Interviewer: What is the target, and where does the binder sit?

Designer: It is an NlpC/P60 family protein from Comamonadaceae, possibly just one domain of it. A 75-residue minibinder sits on a site of helices and loops that mixes hydrophobic and acidic side chains. Every structure and binding outcome here is computed, and none is measured.

Interviewer: The target sequence is: MGMDEMLRRAQAYVGLPYLDGEFDCADLAVKVQWELWDRLVTLPLHRRRPMGARGQAAQIRALRDELADRIEAPQTGCGVLLLTADDAGAELWHIGTVFQSAGETWVLHNSHALGSAHLQRLADLRRRGMRVEGFYQWREAL

The starting binder, our first working design, is: GESLEEVKARLGREAKEYIPDPEFSRGLDEIFRDNRGDALELAKKIARLSKKFVPDPASFIAAHLDLIREVKRLE

Structure prediction before any mutation:
């Protein structure tokens, strides 16, 4: 159900700070799954996560392969993996949470580049150069 | 290996060190006495209890996940 109410709940996360090593894009995704859907998704402890784009990309790919089922179309509550590149051309991997409303796909994500959590239309993210790698239903850990 | 009671005691000790609050400790003891669910349900009960005490219950549970699994394996 992609009701205005669920999108309003997503808005409450906007502005949460990006805290390198403490609260990144993956941490927001886990927090949202728990608080909105009572889903316990486990991701690697971020303090053990390799720093840097290559290490982060490898970690995100491993999480995708171990903790997710790929789905064909976005659904409210699913994850989205997004790709872009840094100034050196290194592939940057990013995780967001999808909210469907009135025919629009919205993404709640904690952005390193923007310094905080944002709720943005997927179409706008694409126009800014991000590419959708895929949509995923995260598995519960236990 | 450890017995069920030994694993529960270790989980309790580690969680109480993470959240040194008597209200949390009492709630955790109650969860262990009354738990009827599987490991996921146990983890969710502990996460709900911890909500008042930590900003990120899911990360707290992730840090203790192996012990939570072991409790349910030994039951």
């Amino acid at each position: 159900m992609g009701m205005d109410e669920m999108l309003r709940r997503a808005q409450a996360y906007v502005g949460l700070p990006y805290l390198d090593g403490e609260f990144d894009c993956a941490d927001l995704a886990v927090k949202v799954q728990w608080e909105l859907w009572d889903r316990l998704v486990t991701l690697p402890l971020h303090r053990r996560r390799p720093m840097g784009a290559r290490g982060q990309a490898a970690q995100i790919r491993a999480l995708r392969d171990e903790l997710a089922d790929r789905i064909e179309a976005p659904q409210t509550g699913c994850g989205v993996l997004l790709l872009t590149a840094d100034d050196a051309g290194a592939e940057l991997w990013h995780i967001g949470t999808v909210f469907q409303s009135a025919g629009e796909t919205w993404v709640l994500h904690n952005s390193h580049a923007l310094g905080s959590a944002h709720l943005q239309r997927l179409a706008d993210l694409r126009r800014r150069g991000m590419r959708v790698e895929g949509f995923y239903q995260w598995r519960e850990a236990l | 290996g450890e017995s069920l009671e030994e694993v529960k005691a270790r989980l309790g000790r580690e969680a109480k060190e993470y959240i040194p609050d008597p209200e949390f400790s009492r709630g955790l003891d109650e969860i262990f006495r009354d738990n009827r669910g599987d490991a996921l349900e146990l983890a969710k009960k502990i996460a709900r209890l911890s909500k008042k005490f930590v900003p990120d219950p899911a990360s707290f549970i992730a840090a203790h996940l192996d012990l939570i699994r072991e409790v349910k394996r030994l039951e």

How do they meet?

Designer: On binder helix 3, K44, A47 and R48 lie against target W34. K44 and R48 form salt bridges with target D38, and K44 also pairs with target E140. Binder L40, and L65 on helix 4, rest on target L142, while binder R69 hydrogen-bonds to the backbone of target A141.

Interviewer: Assess whether K44I with L65Y damages binding to the target.

Designer: It does; predicted binding suffers greatly. Isoleucine cannot reproduce K44's salt bridges or its hydrogen bond to the backbone of target D38, and tyrosine puts a larger ring beside target L142. Either could matter, but the variant has no reliable placement to inspect.

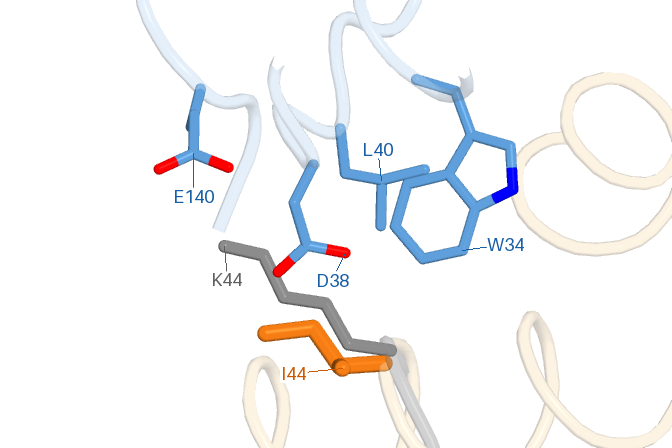
K44I laid onto the earlier design's pose near target W34, D38, L40 and E140, with the old side chain gray, the new one orange and target residues blue. Dashes in these pictures mark polar contacts in a single prediction; the description keeps to bonds found in a majority of the models.

Interviewer: True or false: L40R with P55D would boost the binder's affinity.

Designer: False; predicted affinity goes down, and the binder's position becomes uncertain. Binder L40 normally nestles against target L40, E140 and L142, a largely greasy patch that may disfavor arginine's charge. Binder P55, in a loop, only grazes target K31, though replacing it could loosen that loop.

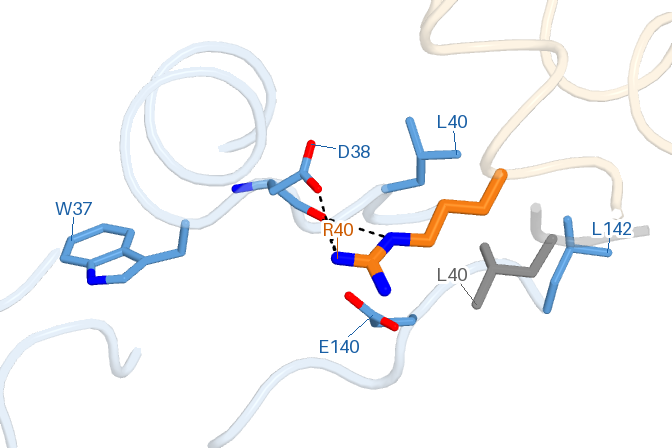
Binder L40R beside target W37, D38, L40, E140 and L142.

Interviewer: Might the K44R and L65Q variant be expected to bind more poorly?

Designer: Yes, much poorer binding is expected, with no dependable docking arrangement. Arginine keeps the positive charge, but its broad tip may not fit where lysine meets target D38 and E140. Glutamine, meanwhile, offers target L142 a polar partner in place of a hydrophobic one.

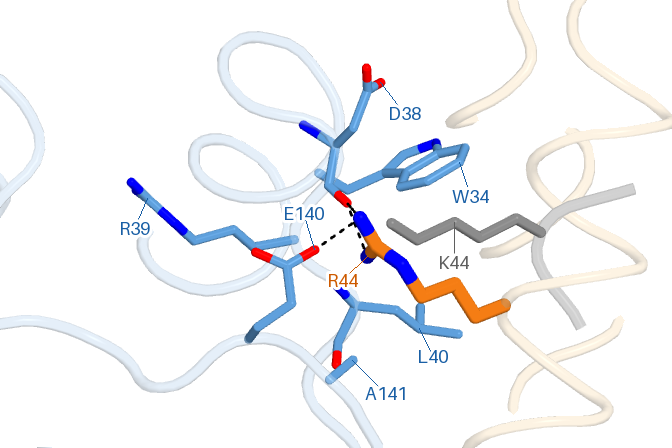
Binder K44R among target W34, D38, L40 and E140.

Interviewer: Any binding benefit from A58P with A63H?

Designer: Yes, a large predicted benefit. Near the start of helix 4, A58 only brushes target V30, whereas proline packs against target V30, W34 and L40. Proline is often tolerated in a helix's first turn, and its ring plausibly fills this hydrophobic patch. H63 adds a light touch on target L45, where alanine has no steady contact. Their contributions can't be separated, and both enter the working design.

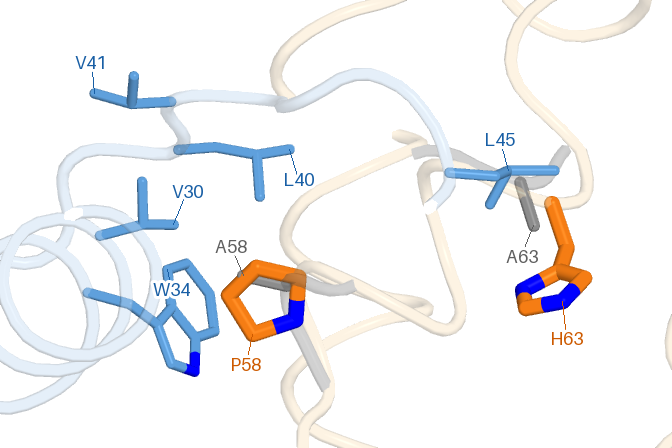
Binder A58P and A63H with target V30, W34, L40 and L45.

Interviewer: Does L40A with L65V hurt binding?

Designer: No, it is predicted to help. Alanine gives up leucine's packing and merely skims target E140, A141 and L142, while V65 keeps the contacts with target T42 and L142. Binder A39 and A43 now settle onto L142, and K44 trades packing on target W34 and L40 for E140. Smaller side chains may let the target's tail lie closer. Both substitutions carry forward.

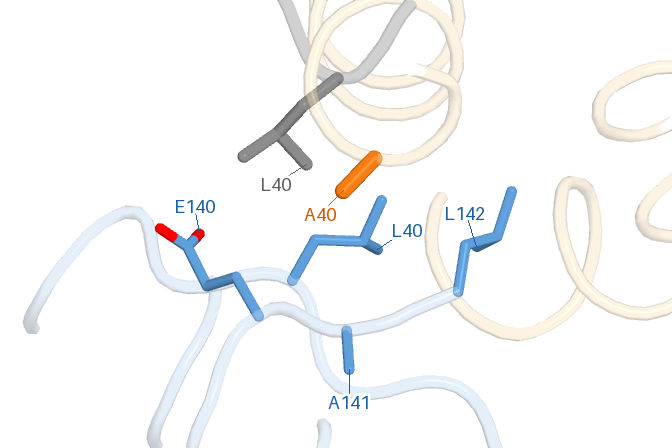
Binder L40A near target L40, E140, A141 and L142.

Interviewer: Assess whether A40L with R69E damages binding.

Designer: It does; modelled binding suffers. Leucine regains target L40, E140 and L142, although binder A39 loses its contact and K44's packing rearranges. In the working design, R69 hydrogen-bonds to the backbone of target L142. Glutamate still rests on that residue but loses the bond, and its negative charge may be unwelcome at the end of the target chain.

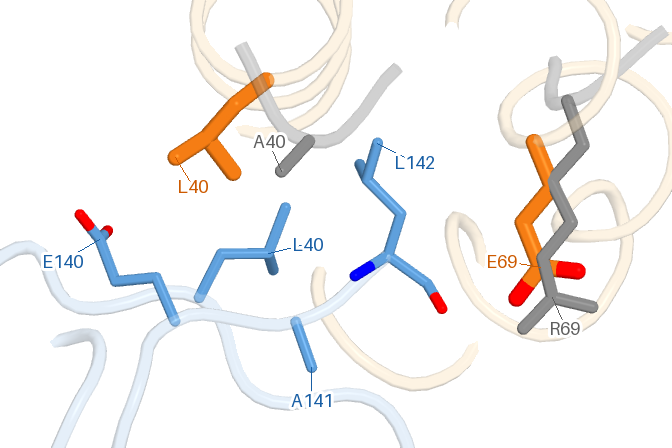
Binder A40L and R69E with target L40, E140, A141 and L142.

Interviewer: True or false: H63A with R69D would boost affinity.

Designer: False; computed affinity drops sharply, and no trustworthy pose emerges. Alanine removes the ring that by now packs against target L45. Aspartate is short and acidic, and cannot donate arginine's hydrogen bond to target L142. Helix 4 probably loses support at both positions.

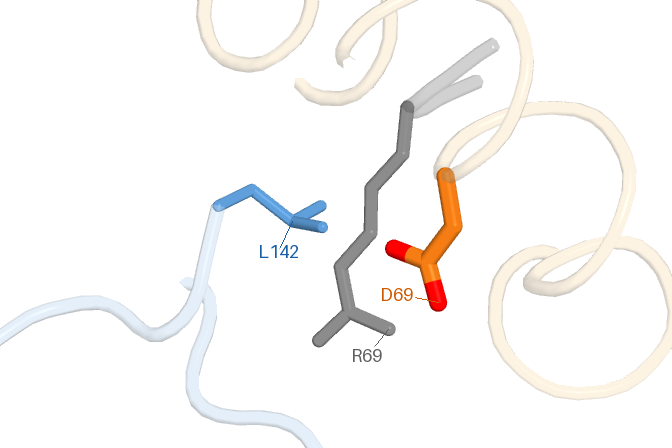
Binder R69D beside target L142.

Interviewer: Might the A40I and P57V variant bind more poorly?

Designer: Yes, poorer binding is expected. Despite being larger than alanine, I40 only grazes target E140, and binder A39 and A43 come away from target L142. Its branching near the backbone may hold the tail off. V57 lies on target W34 as proline does, so contacts reveal little there. A new salt bridge from binder D66 to target R47 apparently doesn't compensate.

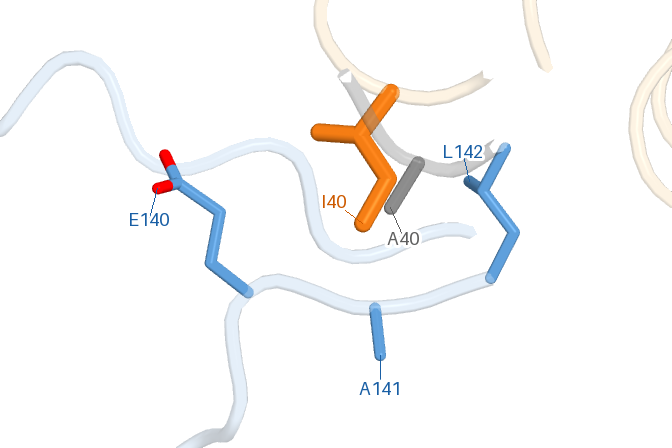
Binder A40I near target E140, A141 and L142.

Interviewer: Any binding benefit from K44Y with R69W?

Designer: None. The pair is a major predicted liability, and the binder shifts on the target. Y44 touches target W34 and A141 and hydrogen-bonds to D38, but lysine's salt bridges are gone. W69 leaves target L142 for target P44, L63 and E66, while binder A39, A43 and H63 lose their packing. Aromatic bulk seems a poor exchange for these charged side chains.

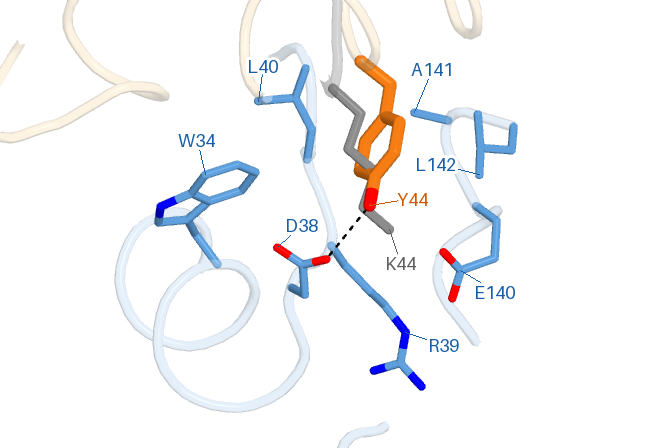
Binder K44Y with target W34, D38, E140 and A141.

Interviewer: Does A40L with I68L hurt binding?

Designer: No, it helps in the prediction. Binder L40 again packs against target L40, E140 and L142, and K44's packing moves from target E140 back to W34 and L40. Binder A39 and A43 loosen from L142. Position 68, on helix 4, meets L142 with either side chain, though leucine's shape may suit it better. A40L also appears in a losing variant, with R69E, so its partner seems to matter. This pair joins the working design.

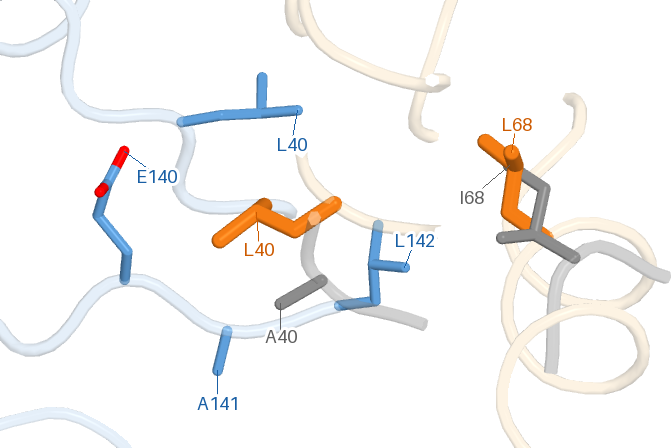
Binder A40L and I68L with target L40, E140, A141 and L142.

Interviewer: Assess whether K44R with A62R damages binding.

Designer: It does; predicted binding suffers badly. R44 keeps the salt bridges and backbone hydrogen bond but stops packing on target W34 and D38. On helix 4, A62 only skirts the target's loop; arginine presses on target L43 and H46 and brings like charge near target R49. Binder L40 and P58 also lose target L40, and R69 loses its hydrogen bond. Crowding and repulsion may outweigh a new bridge from binder D66 to target R47.

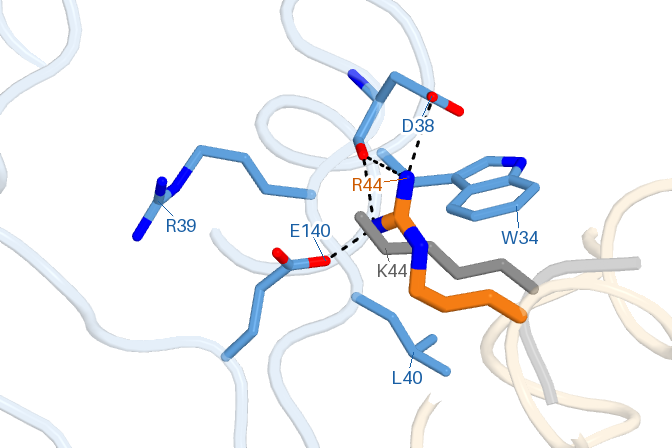
Binder K44R near target W34, D38, R39, L40 and E140.

Interviewer: True or false: K44R with P58L would boost affinity.

Designer: False; expected affinity falls steeply. Of lysine's contacts, R44 retains only the salt bridge to target E140. L58 still meets target V30 and W34 but exchanges target L40 for K31. Both positions thus let go of target L40, suggesting that the larger side chains fit this patch less well.

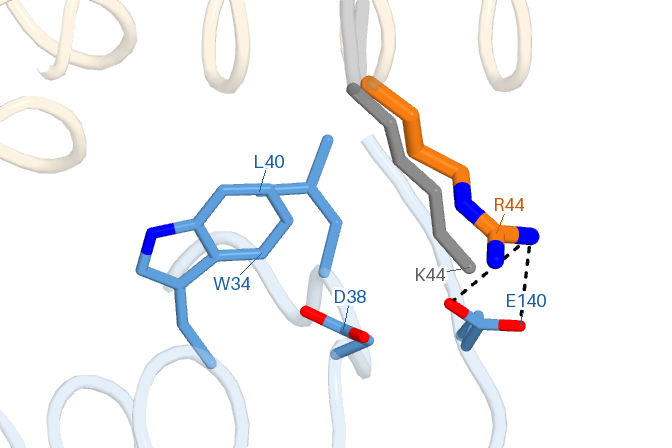
Binder K44R beside target W34, D38, L40 and E140.

Interviewer: Might the K44R and A47I variant bind more poorly?

Designer: Yes, far poorer binding is expected, and the binder can't be placed with confidence. K44 and A47 sit a helical turn apart, both against target W34. Enlarging them together may leave too little room for its ring.

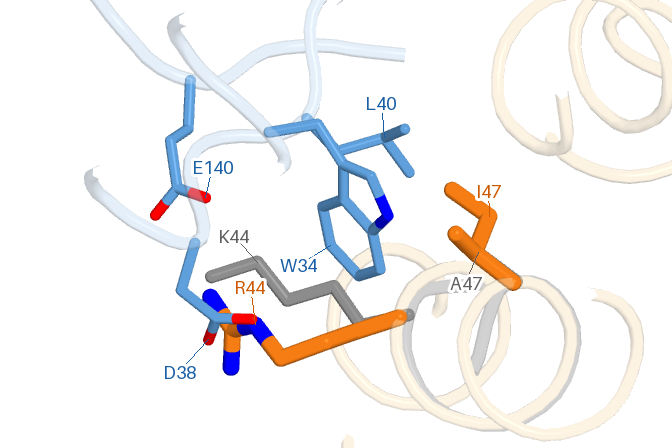
K44R and A47I laid onto the earlier design's pose, with target W34, D38, L40 and E140.

Interviewer: Any binding benefit from K44R with H63F?

Designer: None. It is computed to be a severe liability, with no settled pose. H63 touches target L45 only lightly in this working design, and phenylalanine could in principle suit a leucine neighbor. Disruption of K44's network around target W34, D38 and E140 seems the likelier cause, but H63F can't be cleared.

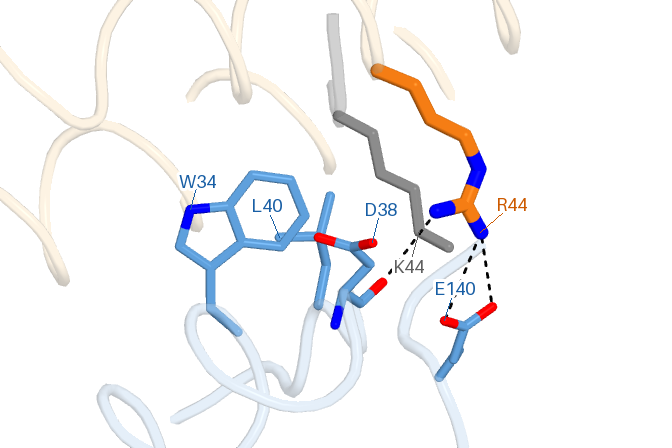
Binder K44R with target W34, D38, L40 and E140.

Interviewer: Does A43F with K44L hurt binding?

Designer: Yes, it hurts predicted binding severely, leaving the new contacts unresolved. Leucine can mimic lysine's hydrocarbon stem but offers no charge to target D38 and E140. Next door, A43 sits just within reach of target L40 and L142, where a phenyl ring may be too large.

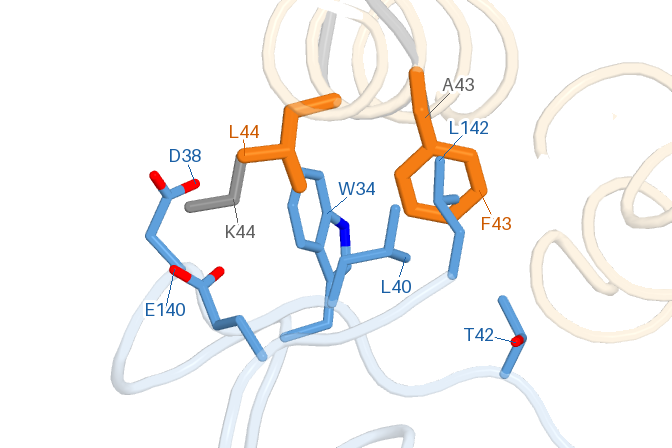
K44L and A43F laid onto the earlier design's pose, with target W34, D38, L40, E140 and L142.

Interviewer: Assess whether A43M with A47I damages binding.

Designer: It does; modelled binding suffers greatly, and no convincing complex forms even with K44 intact. A43 faces target L40 and L142, and A47 lies on target W34. These alanines may be useful because they let helix 3 approach closely, though neither substitution is tested alone.

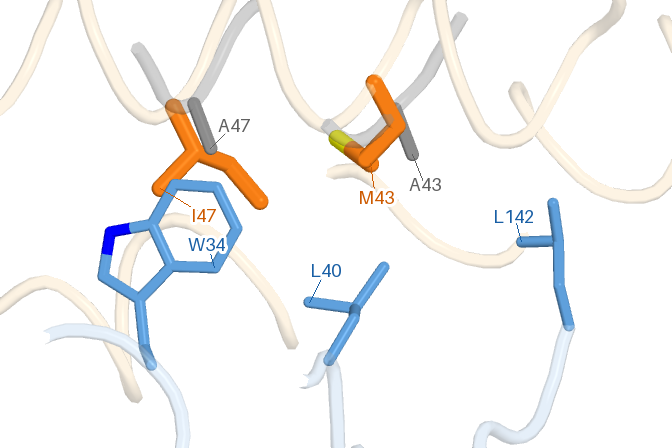
Binder A47I and A43M near target W34, L40 and L142.

Interviewer: Which design ranks best overall?

Designer: The working design that follows A40L with I68L. It differs from the start by A58P, A63H, L65V and I68L, with position 40 back at leucine. It is predicted to bind far better than the start, through a confidently modelled interface.

Its sequence is: GESLEEVKARLGREAKEYIPDPEFSRGLDEIFRDNRGDALELAKKIARLSKKFVPDPPSFIAHHVDLLREVKRLE

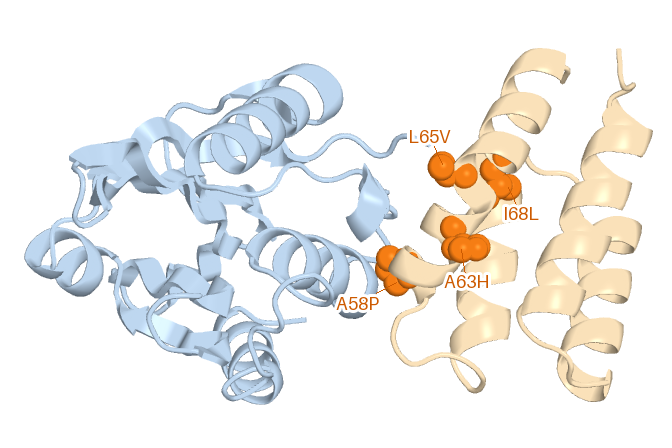
The whole final complex, with the target pale blue, the binder pale orange and side chains that differ from the start as orange spheres.

Interviewer: What does this target want from a binder?

Designer: The substitutions all come in pairs, so preferences at single positions are inferences. On binder helix 3, the predictions favor lysine at 44, with its stem on target W34 and L40 and its charge between D38 and E140. Every variant replacing it fares far worse, even with arginine. They also favor small residues at 43 and 47, and leucine or alanine at 40. Binder R48 supports the W34 and D38 contacts but is never varied.

On helix 4, the favored combination has proline at 58 against target V30, W34 and L40, histidine at 63 near target L45, valine at 65 on target T42, and leucine at 68 on target L142. Arginine at 69 adds a hydrogen bond to L142's backbone.

The predictions disfavor variants with extra bulk at binder positions 43, 47 or 62, leucine at 58, arginine or isoleucine at 40, polar or aromatic residues at 65, and acids or tryptophan at 69. Overall, they favor compact hydrophobic packing around target W34, L40 and L142, with positive side chains reaching D38, E140 and the end of the target chain.